The target is an anti-sigma factor antagonist from Leptolyngbyaceae.

Target sequence: MVFLEESKSVLIQPQGLLDSQGGASLQQQISAIEHQRYPLWILDLSQVEFIDSAGLFALVSGLNTASRNQCRLVVCNLPPAVQIIFEITQLDQAFEIFESQADVAAAYQRTPMLLHSVRQAA

Starting minibinder sequence: SERRRRIRRRIIEAAGLIQSGEPERAVFALRDVWEELDEEDREDRRWVRRLLRLAAAADPEAARLVEELLGEVLAEEEDD

All structures and binding effects here are model predictions, and experiments might show something different.

## Candidate 1: R8Q+R50M

Binder R8, on helix 1, rests against target I88, while binder R50, on helix 3, touches target I84 and forms a salt bridge with E87. With R8Q+R50M, predicted affinity falls far below that of the starting design.

The variant cannot be placed reliably on the target. Methionine has no charge to pair with target E87, which is a plausible cause, but its effect cannot be separated from that of R8Q.

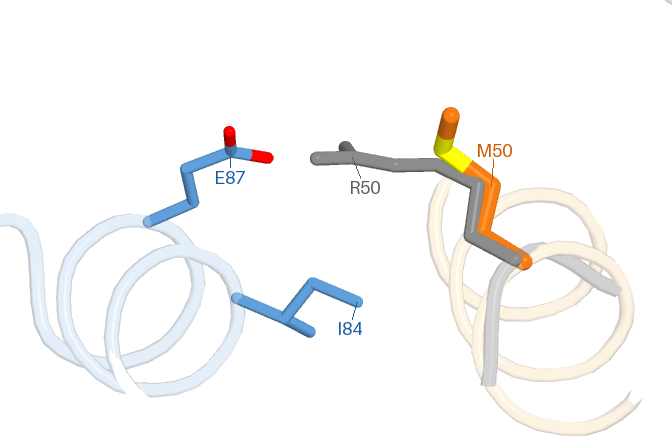
R50M is laid onto the starting pose, with the old side chain in gray, the new one in orange and target I84 and E87 in blue. Each close-up shows one of several predicted models, with close polar atoms joined by dashes; the text follows the consensus of the predictions, so the two can differ.

## Candidate 2: I11L+G16Q

On binder helix 1, I11 contacts target I88, and G16 only grazes target F50 and I85. With I11L+G16Q on the binder, computed affinity increases over the start, making this the best design so far.

L11 keeps the I88 contact, while Q16 lies against target F50 and hydrogen bonds to the backbone of I51. Glutamine probably helps by reaching a loop that glycine leaves largely unused, though this pair alone cannot assign credit. Nearby, binder Q19 trades its V48 backbone hydrogen bond and E49 contact for target F50 and A81, and binder I12 loses target I85. Both substitutions carry forward.

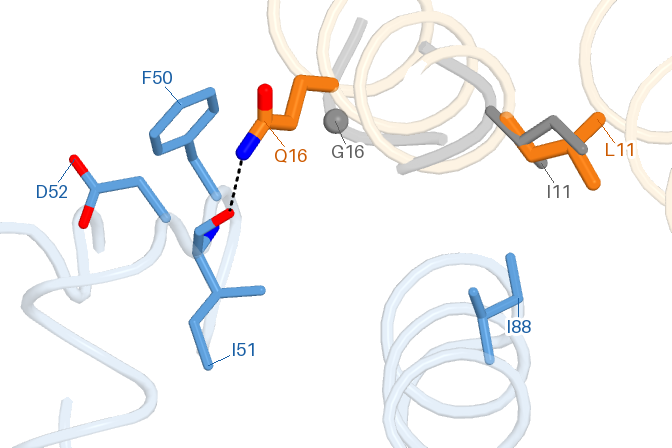
G16Q and I11L are shown with target F50, I51, D52 and I88.

## Candidate 3: Q19F

Binder Q19, on helix 1, now touches target F50 and A81. In the prediction, Q19F seems to hurt binding, so it is set aside.

The ring keeps both partners and also reaches target V48, E49, I51, P79 and V82. These contacts do not explain the loss. A rigid ring may fit poorly between the target's loop and helix, however much surface it touches.

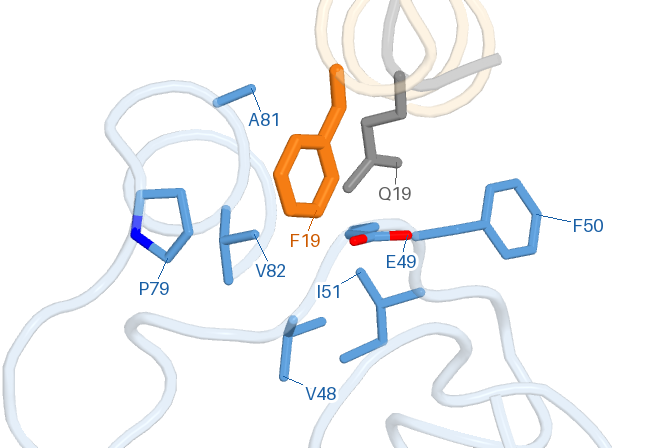
Q19F is shown among target V48, E49, F50, I51, P79, A81 and V82.

## Candidate 4: S20D+L51Y

Binder S20, on helix 1, brushes target F50, and binder L51, on helix 3, sits against target I84. The predicted outcome for S20D+L51Y is a large loss of affinity, and neither substitution is kept.

No dependable bound arrangement emerges. Tyrosine may be too bulky for the leucine's place, and aspartate may be unwelcome near a target loop carrying the acidic E49 and D52.

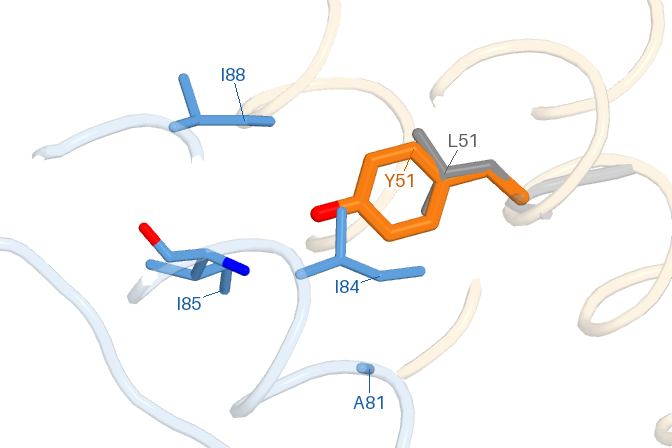
L51Y is overlaid on the earlier pose beside target A81, I84, I85 and I88.

## Candidate 5: Q19P+W47L

Binder Q19 contacts target F50 and A81. Binder W47, on helix 3, spans target I84, E87 and I88 and hydrogen bonds to E87. The Q19P+W47L variant's modelled affinity sinks far below that of the best design so far.

P19 retains only A81, and L47 only I88. Leucine lacks tryptophan's broad face and hydrogen bond donor, while proline tends to disrupt helices, so either could be costly. A new hydrogen bond from binder R8 to the target I88 backbone apparently does not compensate.

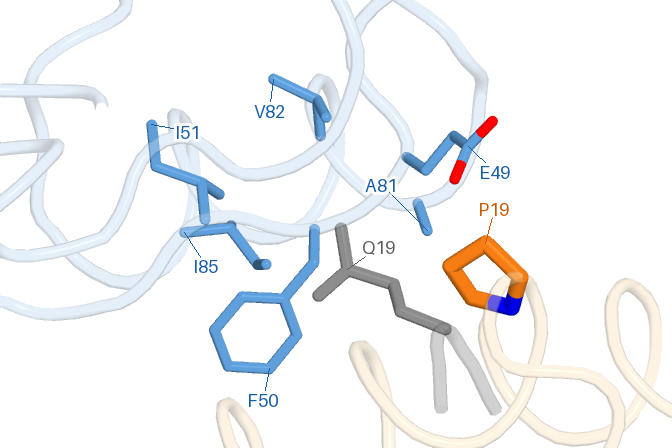
Q19P is shown with target E49, F50, I51, A81, V82 and I85.

## Candidate 6: R8E+L51Y

Binder R8 and L51 meet the same target helix, at I88 and I84 respectively. With R8E+L51Y, affinity for the target is expected to drop sharply, leaving the best design so far unchanged.

The binder's placement is too uncertain to read contacts from. L51Y again accompanies a large loss, but reversing the charge at position 8 could also matter, perhaps through repulsion from target E87.

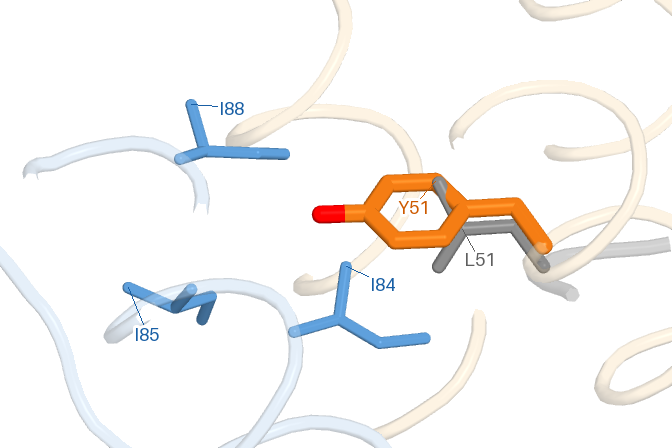
L51Y is shown with target I84, I85 and I88.

## Candidate 7: A15N+Q16E

On binder helix 1, A15 sits against target I85, while Q16 touches target F50 and bonds to the I51 backbone. With A15N+Q16E on the binder, computed affinity is far lower than for the best design so far.

N15 exchanges the I85 contact for a hydrogen bond to the target A81 backbone. E16 loses both of glutamine's interactions and lies against target D52. Lost hydrophobic packing and neighbouring negative charges are both plausible penalties, even though binder I12 regains target I85 and binder Q19 takes over the I51 backbone bond.

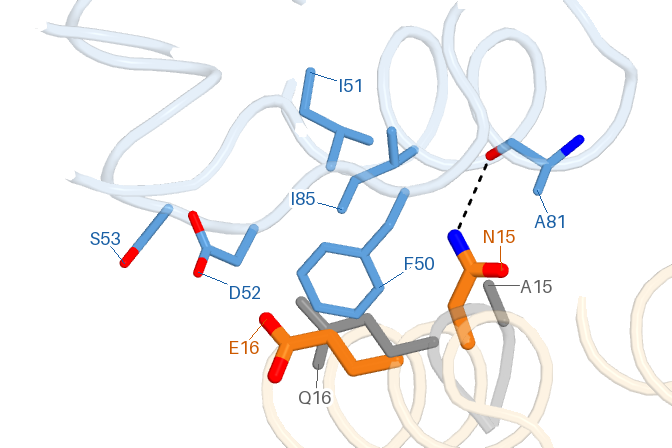
Q16E and A15N are shown with target F50, I51, D52, S53, A81 and I85.

## Candidate 8: A15I

The methyl group of binder A15 contacts target I85. As modelled, A15I seems to weaken binding, so alanine stays.

I15 reaches target A81 and I84 as well as I85. However, binder Q16 loses its hydrogen bond to target I51, and binder Q19 loses target A81. The larger, branched side chain probably makes room for itself at its neighbours' expense.

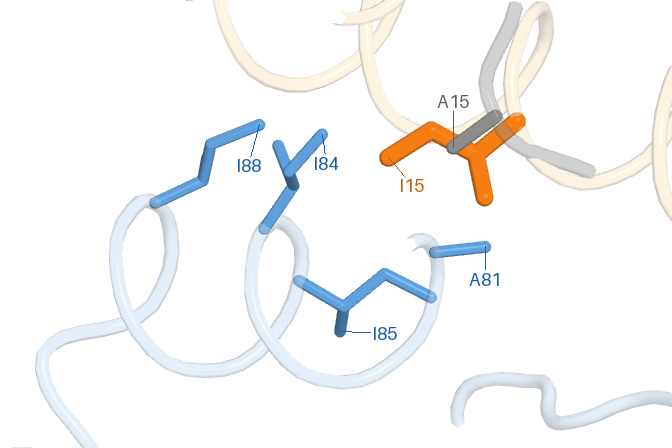
A15I is shown with target A81, I84, I85 and I88.

## Candidate 9: A15Y+Q19E

Binder A15 touches target I85, and Q19, a helical turn away, touches target F50 and A81. For A15Y+Q19E, the prediction is a large loss of affinity, and the pair is dropped.

The model settles on no trustworthy complex. Tyrosine may overcrowd position 15, in line with the isoleucine result, while glutamate may bring an unfavourable charge near target E49.

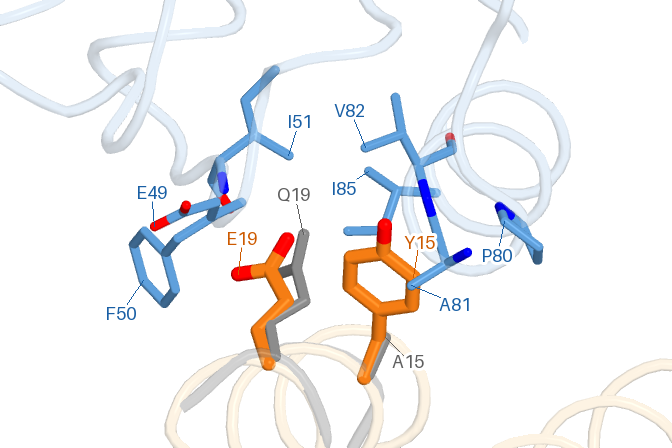
Q19E and A15Y are laid onto the earlier pose with target E49, F50, I51, P80, A81, V82 and I85.

## Candidate 10: R8V+L51Y

Binder R8 lies along target I88, and binder L51 meets target I84. The R8V+L51Y variant's predicted affinity ends up far below that of the best design so far.

Its binding geometry is unresolved. L51Y has now fared badly with three different partners, which points to tyrosine crowding target I84. That remains an inference, because it is never tested alone.

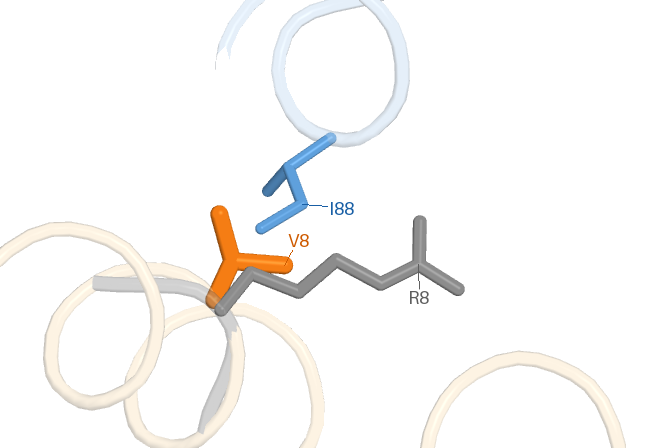
R8V is superimposed on the earlier pose next to target I88.

## Candidate 11: L11S+R50W

Binder L11 covers target I88, while binder R50 rests on target I84 and pairs with E87. With L11S+R50W, affinity is expected to decrease greatly, so neither substitution goes forward.

There is no reliable structure to interpret. Serine would offer I88 little hydrophobic surface, and tryptophan would replace a salt bridge with uncharged bulk. Either could account for the result.

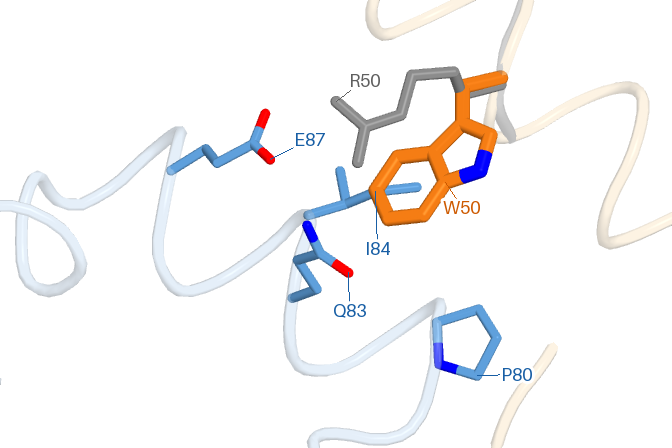
R50W is laid onto the earlier pose with target P80, Q83, I84 and E87.

## Candidate 12: Q19N+R50L

Binder Q19 meets target F50 and A81, and binder R50 engages target I84 and E87. With Q19N+R50L on the binder, computed affinity decreases steeply relative to the best design so far.

The binder's position is again uncertain. Every candidate that replaces R50 gives up the charge that pairs with E87, a likely common cause, although each carries a second substitution. Here the shorter asparagine may also fall short of glutamine's partners.

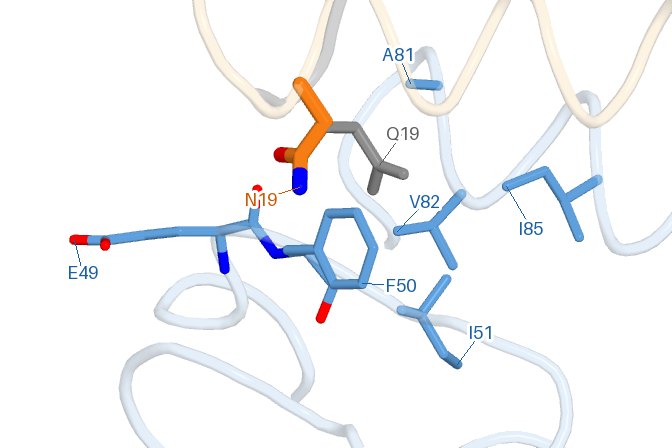
Q19N is overlaid on the earlier pose with target E49, F50, I51, A81, V82 and I85.

## Candidate 13: Q19M

The polar binder residue Q19 lies against the nonpolar target residues F50 and A81. In the prediction, Q19M seems to help binding, and it joins I11L+G16Q in the best design so far.

M19 keeps both contacts and adds target E49 and V82. Methionine has about the reach of glutamine but is hydrophobic, which likely suits this patch. Its flexibility may explain why it is favoured where phenylalanine is not.

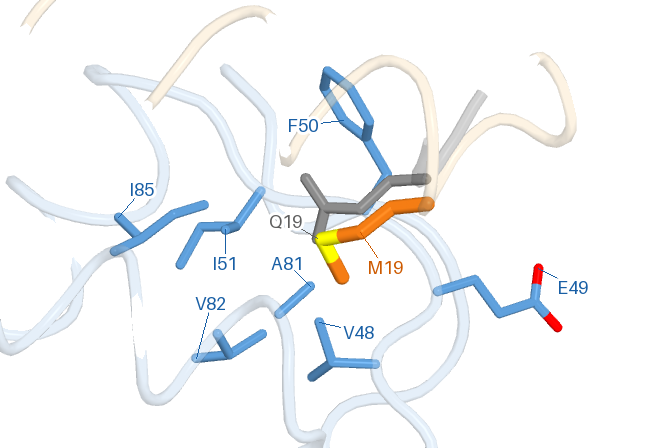
Q19M is shown with target V48, E49, F50, I51, A81, V82 and I85.

## Candidate 14: L11I

Binder L11 contacts target I88, and L11I restores the starting residue. The predicted outcome is essentially no change in affinity, and L11 is retained.

I11 touches I88 too, so the two isomers appear interchangeable here. This suggests that G16Q supplies the gain in candidate 2, although the reversal is made with M19 present.

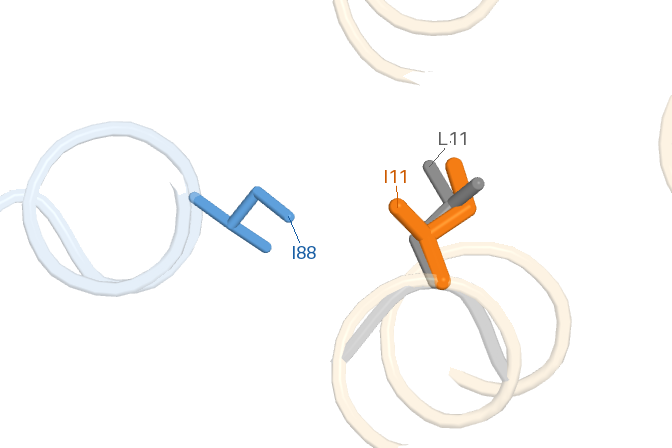
L11I is shown beside target I88.

## Candidate 15: L11M

L11M puts an unbranched side chain where binder L11 meets target I88. The variant's modelled affinity stays about level with the best design so far, which keeps its leucine.

M11 makes the same contact. The position seems to accept hydrophobic side chains of this size with little regard for shape.

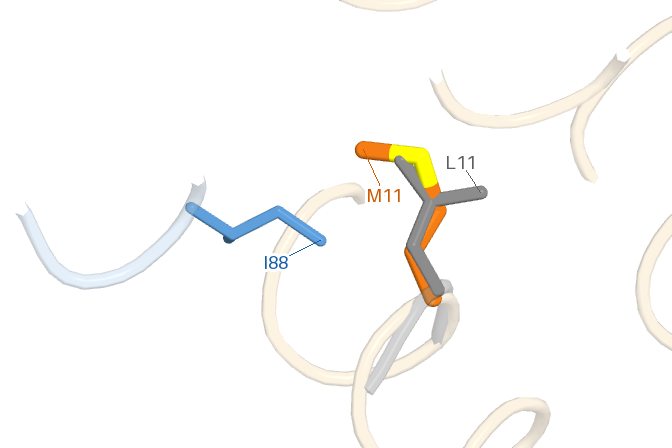
L11M is shown beside target I88.

## Candidate 16: R8N+A15I

On binder helix 1, R8 touches target I88 and A15 touches target I85. With R8N+A15I, affinity is expected to fall far below that of the best design so far.

N8 still contacts I88, and I15 again spreads over target A81, I84 and I85, while binder M19 loses target V82. As in candidate 8, isoleucine seems to disturb a neighbour. The larger loss may reflect R8N, but position 19 also differs between the two candidates.

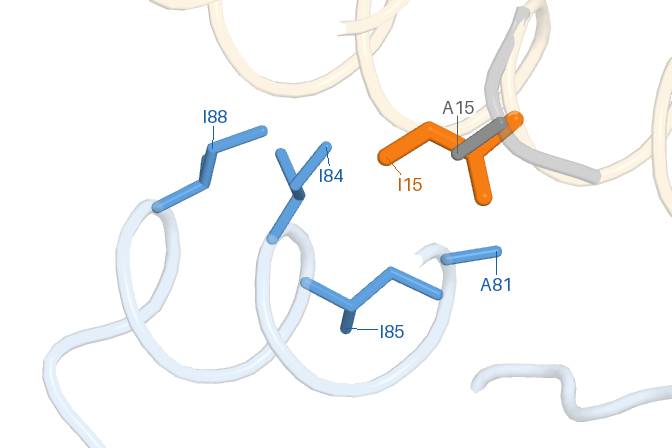
A15I is shown against target A81, I84, I85 and I88.

## The overall best design

The best design is candidate 13, which carries I11L+G16Q+Q19M. It is predicted to bind far better than the start, and its interface is modelled with confidence.

Final sequence: SERRRRIRRRLIEAAQLIMSGEPERAVFALRDVWEELDEEDREDRRWVRRLLRLAAAADPEAARLVEELLGEVLAEEEDD

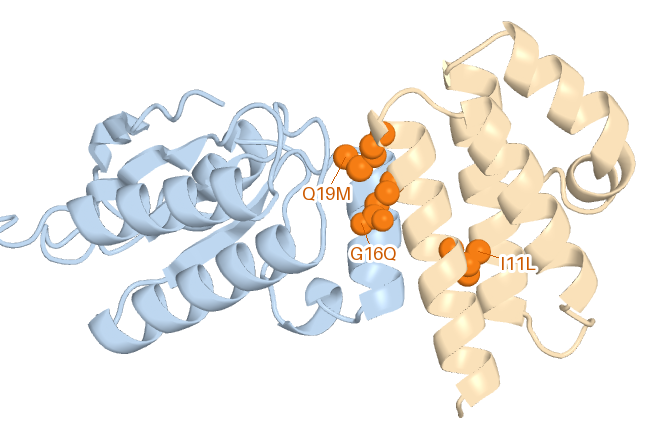
The final complex shows the target in pale blue and the binder in pale orange, with the side chains changed by I11L+G16Q+Q19M as orange spheres.

## What this target wants from a binder

The predictions favour hydrophobic cover for target I84, I85 and I88. Binder helix 1 supplies R8, L11 and I12 against I88, and I12 and A15 against I85. Leucine, isoleucine and methionine serve about equally at position 11, while position 15 does best as the small alanine.

The predicted gains appear to lie at the target loop around F50. Binder position 16 favours a neutral glutamine that reaches the I51 backbone, and position 19 favours a flexible, hydrophobic methionine linking that loop to target A81 and V82.

On binder helix 3, the predictions favour keeping W47 and R50, which cover target I84 and hold E87 through a hydrogen bond and a salt bridge respectively, along with L51 against I84. That evidence comes only from paired substitutions, as does the case for R8. Binder I12 is untested, as is L54, which contacts target P80 and A81.

The clearest things to avoid are isoleucine at binder position 15 and phenylalanine at 19, each of which touches more of the target yet lowers predicted affinity. With less certainty, the predictions also argue against tyrosine at 51, proline at 19, acidic residues facing the target's E49 to D52 loop, and removing either interface arginine.